# Minibinder substitutions against a Planctomycetota shikimate kinase

The target is shikimate kinase from Planctomycetota.

Target sequence: MASSCLALVGYRGTGKTTVAQYLARTLSWDWVDADVEIELAAGKSIAAIFADDGEKAFRDLEVEVVEQLLDRKDTIVALGGGAVLREETRKKLRTVQATVWLKASVETIEGRIFGDETTAGRRPNLTNAGGRNEIVTLLAERTPIYTECATLEVDTDSKAPAEIAEAILKKLGLAT

Starting binder: SRREENEAFLRDFARELFRELFGDDEDLDELFEPLMRYLRRKIRDIEDYTREELEERGRELTFRFFIFWIDN

Backbone model:
């Protein structure tokens, strides 16, 4: 029997936790945030894991935690945008009901990171060194991975979490 | 010492870049010390760096830390 698990992937700020909560309420399912579960397993914040133990150590723990979460039934699992970087996780995601990519356009990500106002004098390291463009480019390079593993893509630009959740339900044929 | 001077420079540079990336949100201030631990772990022979090299490497690592943060 196919798993009754929905995975949500997206960058910080796409509303995936709020969307997960909305979906869980509507379906009478549970929801879980993988980053919270990783922190519980490690006994410290994900920033501390990365700083003290490195990205590889974080991703190794993430794979273990996420594989367990994706075995749950009637559950919405909110994953960090980087969770799909590991092949083990991508393989596991093929067993869930759907993997939903909460997309934010590059323009939206820029606005969230850098703001809409011109602040060049206040951000010389981003402006003078081209760092703004570098960050945007690095984020955009992940698009092929998300495209390959997602069964559904939902644009989040200028949408409330409720709108995003309802779009997901409609596209998955779960709307009432 | 050269090591002490370069560490102070790196911390000042990283704090400026951190403010540019994370802003003044009080809840995010707690990320700065993890960032500095990450930088110190990755820049072992700091006394051997020029200021330009410290800026280049410090920027690269700080951006990697930031990208990691927004991924999660």

All structures and binding effects described here come from computation, not from experiment.

## R59T+I70Y+D71S

These substitutions lie in the binder's third helix. Binder Arg59 touches target Ala129, and Ile70 meets target Leu139 and the Arg12 backbone. Asp71 forms salt bridges with the target's Arg59 and Arg142.

The variant ranks better and becomes the working design. Thr59 has no lasting contact, Tyr70 rests against target Ile113, and Ser71 fits against target Tyr11 and Leu138, with a backbone hydrogen bond to Arg142. The new packing may outweigh the lost salt bridges, but no single substitution can be credited.

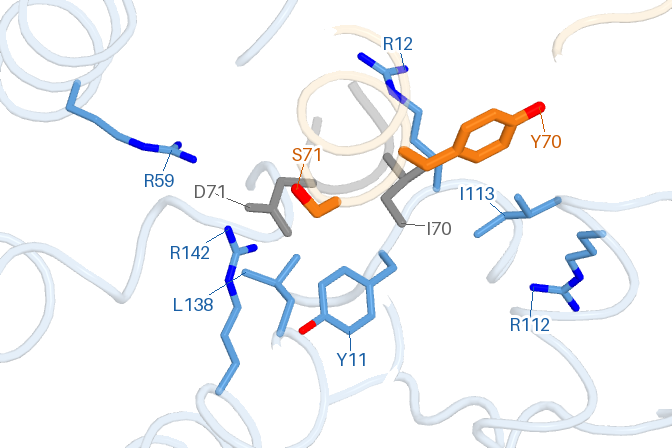
D71S and I70Y near target Tyr11, Arg12, Ile113, Leu138 and Arg142, with old side chains in gray, new ones in orange and target residues in blue. These views use one predicted model apiece and draw its polar contacts as dashes; only those that persist from model to model count as bonds in the text.

## N72H

The binder's C-terminal Asn72 touches target Phe58 and hydrogen-bonds to target Arg59.

Predicted affinity increases, and His72 is carried forward. It lies against the target's Asp35, Ile46 and Phe58, hydrogen-bonds to Asp35, and uses its backbone to bond with Arg59 and Gly82. An imidazole offers both a flat face and polar nitrogens, which probably suits this partly hydrophobic, partly charged site.

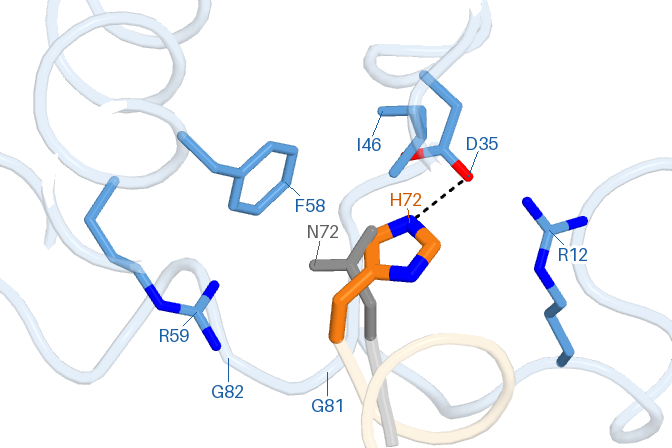
N72H among target Asp35, Ile46, Phe58, Arg59 and Gly82.

## L17S+I67Q+F68Y

Binder Leu17, in the first helix, has no regular target partner. In the third helix, Ile67 touches target Glu134, and Phe68 sits among target Ile46, Phe50, Glu55 and Phe58.

The combination is computed to be strongly unfavorable and is dropped. Ser17 reaches target Leu126 and Gln67 meets Ile135 and Leu138, but Tyr68 keeps only Phe50. Poorer seating of that ring is a plausible cause, though all three substitutions add polarity and any could contribute.

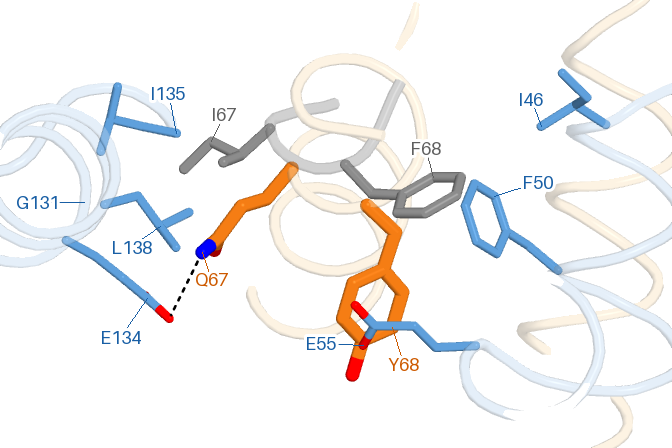
F68Y and I67Q with target Ile46, Phe50, Glu55, Glu134, Ile135 and Leu138.

## F22N+F65R

Binder Phe22 makes no steady contact with the target, while Phe65, in the third helix, leans on target Phe50.

This variant ranks far worse, so both phenylalanines stay. Asn22 also finds no partner, and Arg65 forms a salt bridge with target Glu55. The binder shifts, and its second helix loses contacts with target Ala47, Phe50 and Asp52. The new charge pair seems a poor exchange for aromatic packing, although losing Phe22 might also unsettle the binder's fold.

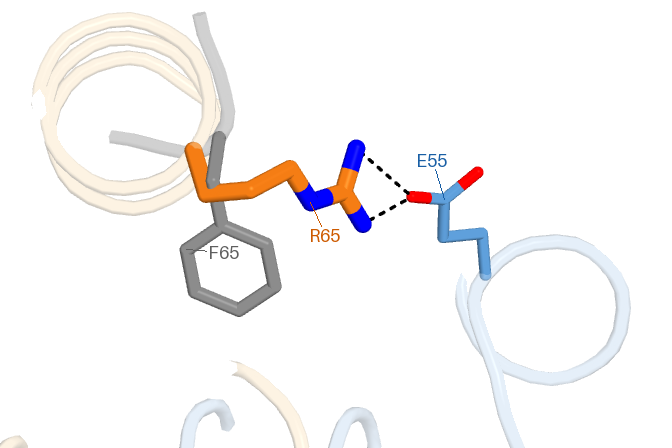
F65R and target Glu55, with the old binder laid onto the new pose.

## E20V+Y70F

Glu20, in the binder's first helix, touches target Arg123. Binder Tyr70 lies against target Arg12, Arg112 and Ile113, hydrogen-bonding to the backbones of both arginines.

Predicted affinity is essentially unchanged, and the working design stands. Val20 touches target Arg123 and Leu126, while Phe70 settles against Tyr11, Ile109 and Ile113 without those hydrogen bonds. Unless the substitutions offset each other, neither the carboxylate nor the hydroxyl appears essential.

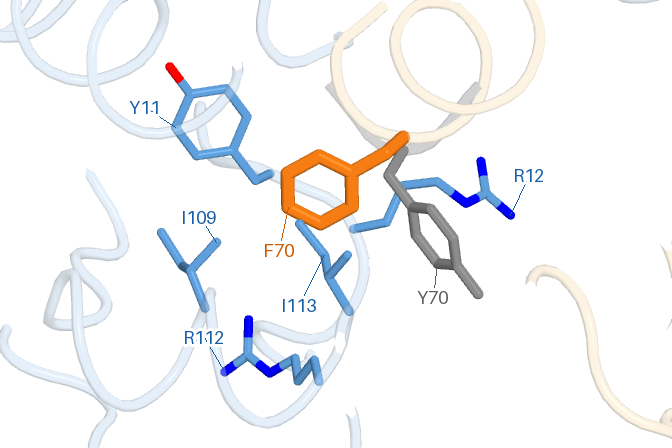
Y70F beside target Tyr11, Arg12, Ile109, Arg112 and Ile113.

## P34L+F63M+F68M

Pro34, in the binder's second helix, touches target Ala47. Binder Phe63 meets target Leu126, and Phe68 occupies the pocket formed by target Ile46, Phe50, Glu55 and Phe58.

Together the substitutions are predicted to weaken binding, and none is kept. Leu34 covers target Ala47, Ala48 and Ala51, and Met63 touches Leu126 and Ala129, but Met68 loses Ile46 and Phe58. The pose moves, and binder Trp69 parts from target Arg12. Flexible methionines may locate the helix less firmly than rings do.

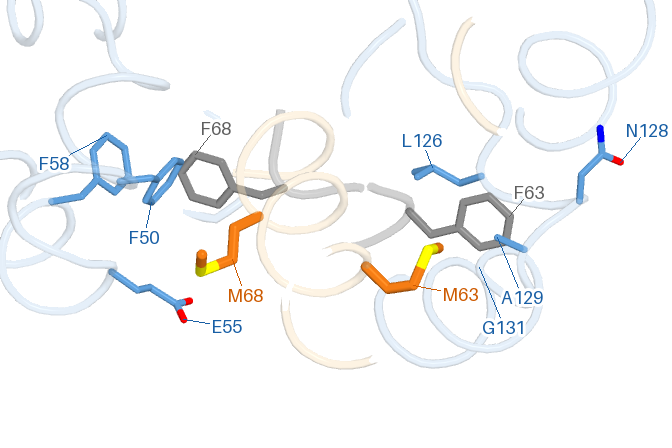
F68M and F63M with target Phe50, Glu55, Phe58, Leu126 and Ala129.

## Y70L

This substitution removes the ring of binder Tyr70, which contacts target Arg12, Arg112 and Ile113.

The effect is computed to be about neutral, and Tyr70 remains. Leu70 touches only target Ile113. Since tyrosine, phenylalanine and leucine all reach that residue, hydrophobic contact there probably matters more than aromaticity or hydrogen bonding.

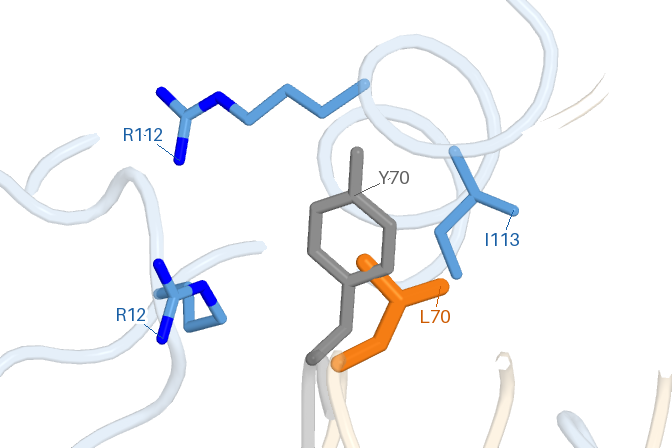
Y70L near target Arg12, Arg112 and Ile113.

## R41F+R64Q

Arg41, in the binder's second helix, hydrogen-bonds to the backbone of target Phe50 and Ala51. Binder Arg64 only grazes target Glu134.

Predicted affinity decreases, so both arginines are retained. Phe41 holds no stable contact, and Gln64 just brushes target Phe50. A phenyl ring cannot donate hydrogen bonds to backbone carbonyls, which may explain the loss. Removing positive charge near the target's acidic residues could also play a part.

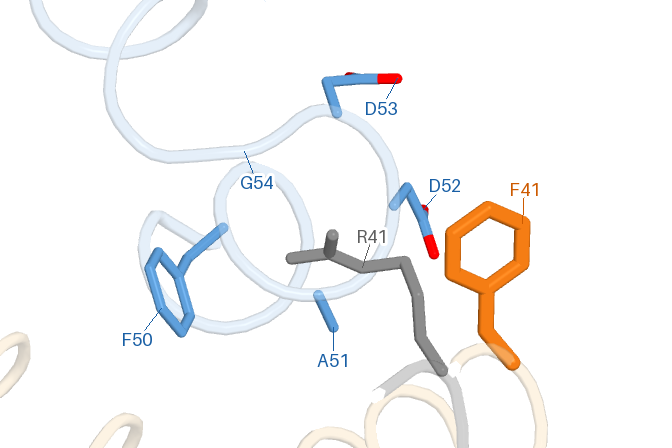
R41F beside target Phe50, Ala51 and Asp52.

## F13Y+P34I

Binder Phe13, in the first helix, has no persistent target contact in the working design. Binder Pro34 touches target Ala47.

The pair is computed to be favorable and enters the working design. Tyr13 likewise has no partner, whereas Ile34 covers both Ala47 and Ala48 of the target. Binder Phe63, Phe65 and Phe66 pick up target Gly131, Ala47 and Ile113, respectively. Better coverage of the alanines is a reasonable explanation, and isoleucine may also regularize the helix, but Tyr13 cannot be ruled out.

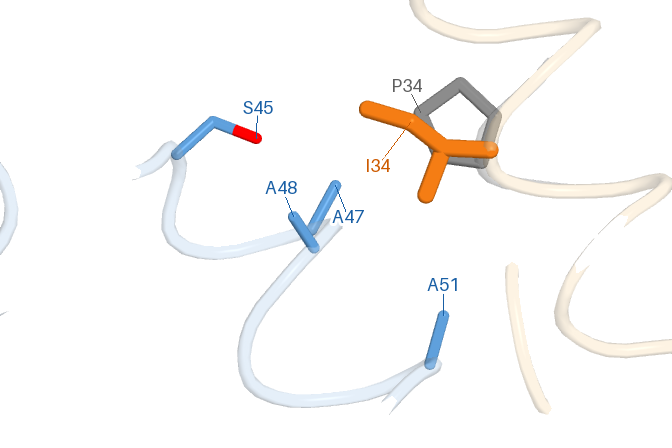
P34I with target Ser45, Ala47, Ala48 and Ala51.

## F68Y

Here the only change is a hydroxyl added to binder Phe68, which is surrounded by target Ile46, Phe50, Glu55 and Phe58.

Predicted affinity decreases sharply, and Phe68 stays. Tyr68 touches the same residues, so the contacts alone do not explain the result. The hydroxyl may be crowded, or buried without a good partner. This substitution could by itself account for the poor ranking of L17S+I67Q+F68Y.

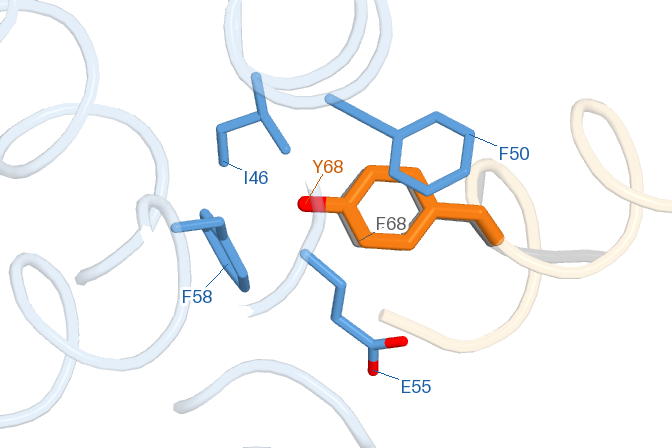
F68Y among target Ile46, Phe50, Glu55 and Phe58.

## I34Y+R37H+S71Y

In the binder's second helix, Ile34 covers target Ala47 and Ala48, and Arg37 forms a salt bridge with target Asp52. Binder Ser71 touches target Tyr11 and makes backbone hydrogen bonds with Gly82 and Arg142.

The variant ranks much worse and is set aside. Tyr34 keeps both alanines, and His37 touches target Ala51 but has only a hydrogen bond to Asp52. Tyr71 reaches target Tyr11, Ile109, Leu138 and Leu139 while losing the Gly82 bond. Its bulk may displace the binder's backbone, and the lost salt bridge may add to the cost.

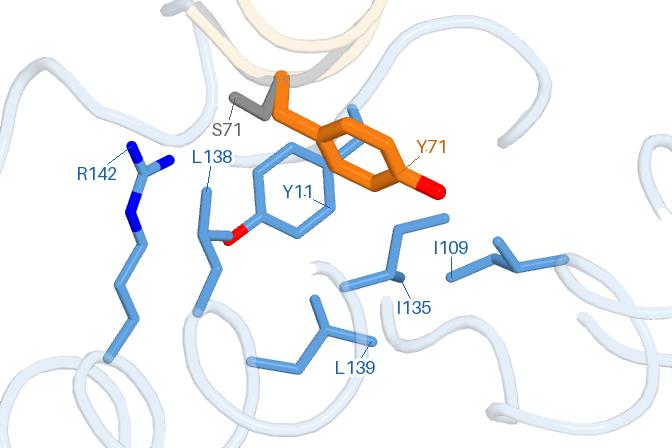
S71Y with target Tyr11, Ile109, Leu138, Leu139 and Arg142.

## E20F+F66W+I67H

Binder Glu20 now lies against target Leu126. In the third helix, Phe66 meets target Ile113, and Ile67 meets target Glu134 and Ile135.

These substitutions are predicted to weaken binding and are not adopted. Phe20 only skims target Asn128, Trp66 moves over to Gly131 and Glu134, and His67 is scarcely in contact with Glu134. Each gives up a hydrophobic partner, which suggests that these rings fit poorly, though their shares cannot be separated.

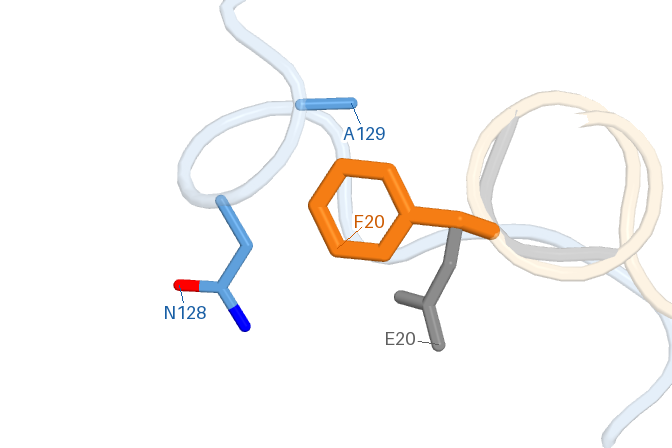
E20F near target Asn128 and Ala129, with the old binder laid onto the new pose.

## R41E+F66L

Binder Arg41 hydrogen-bonds to the backbone of target Ala51, and binder Phe66 rests on target Ile113.

The result is computed to be highly unfavorable, leaving the working design as it is. Glu41 makes no lasting contact, and the shorter Leu66 hardly reaches Ile113. Glutamate cannot replace arginine as a donor and may be repelled by target Asp52. Both replacements of Arg41 lose its backbone bond, but each comes with another substitution, so its importance is inferred.

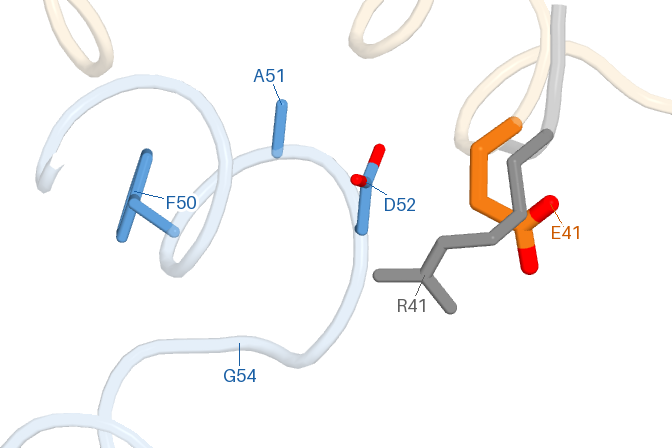
R41E near target Phe50, Ala51, Asp52 and Gly54.

## L21E+Y38M

Leu21, in the binder's first helix, touches target Leu126. Tyr38, in the second, lies across target Phe50 and Ala51.

This variant ranks worse and is not carried forward. Met38 keeps both partners, but Glu21 leaves target Leu126 and only brushes Phe114. Binder Phe66 and Tyr70 also lose some packing. A charge placed by a hydrophobic patch is a likely cause, although losing the ring at position 38 may matter too.

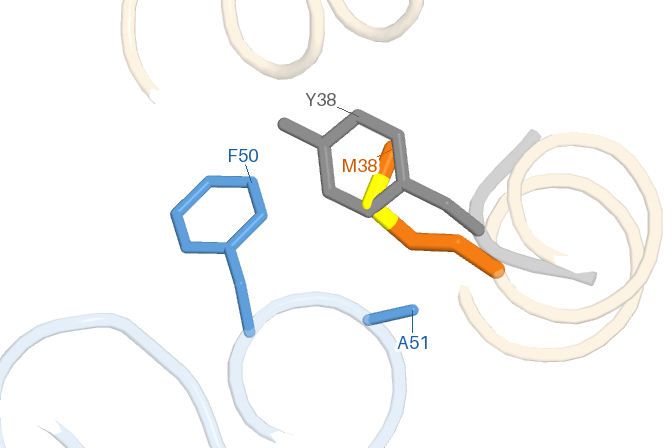
Y38M against target Phe50 and Ala51.

## Y38F

This substitution takes the hydroxyl off binder Tyr38, whose partners are target Phe50 and Ala51.

Predicted affinity holds about level, and Tyr38 is kept. Phe38 makes the same contacts, which suggests that the ring does the packing and the hydroxyl adds little.

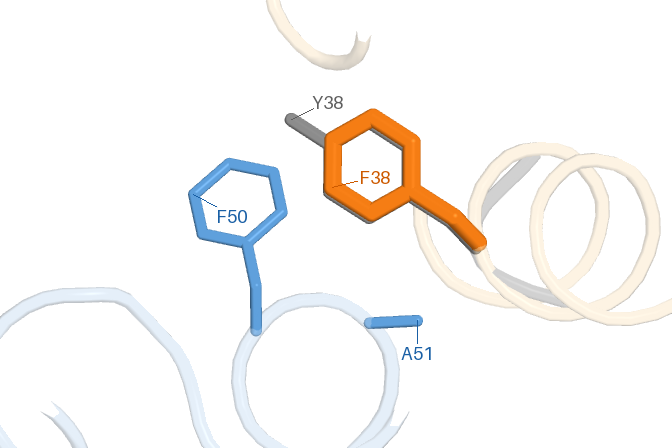
Y38F against target Phe50 and Ala51.

## The resulting design and what the predictions favor

The best design carries F13Y+P34I+R59T+I70Y+D71S+N72H. It ranks far better than the starting binder, and its interface is predicted with confidence.

Final binder: SRREENEAFLRDYARELFRELFGDDEDLDELFEILMRYLRRKIRDIEDYTREELEERGTELTFRFFIFWYSH

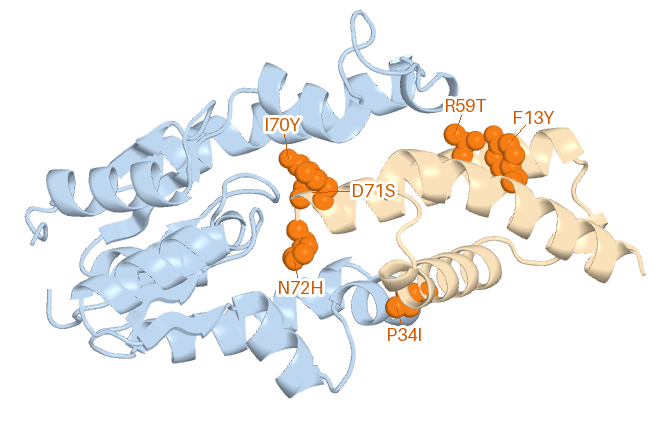
The whole final complex, with the target in pale blue, the binder in pale orange and the side chains that differ from the start as orange spheres.

The predictions favor an interface built on the binder's third helix and C-terminus. The clearest preferences come from single substitutions: phenylalanine over tyrosine at position 68, against target Ile46, Phe50 and Phe58, and histidine over asparagine at 72, beside target Asp35. Position 70 accepts tyrosine, phenylalanine or leucine against target Ile113.

Combined substitutions give more tentative support to a small residue at 71, phenylalanines at 63, 65 and 66, isoleucine at 67, and leucine at 21 against target Leu126. Trp69 contacts target Arg12 but is never varied. In the second helix, the favored arrangement has isoleucine at 34 over the target's alanines, tyrosine or phenylalanine at 38, and arginines at 37 and 41 for target Asp52 and the Ala51 backbone.

Above all, the predictions argue against a hydroxyl at binder position 68. They also caution against charges at 21 or 65, an acid at 41 and bulk at 71, even where these bring a new salt bridge or extra contacts.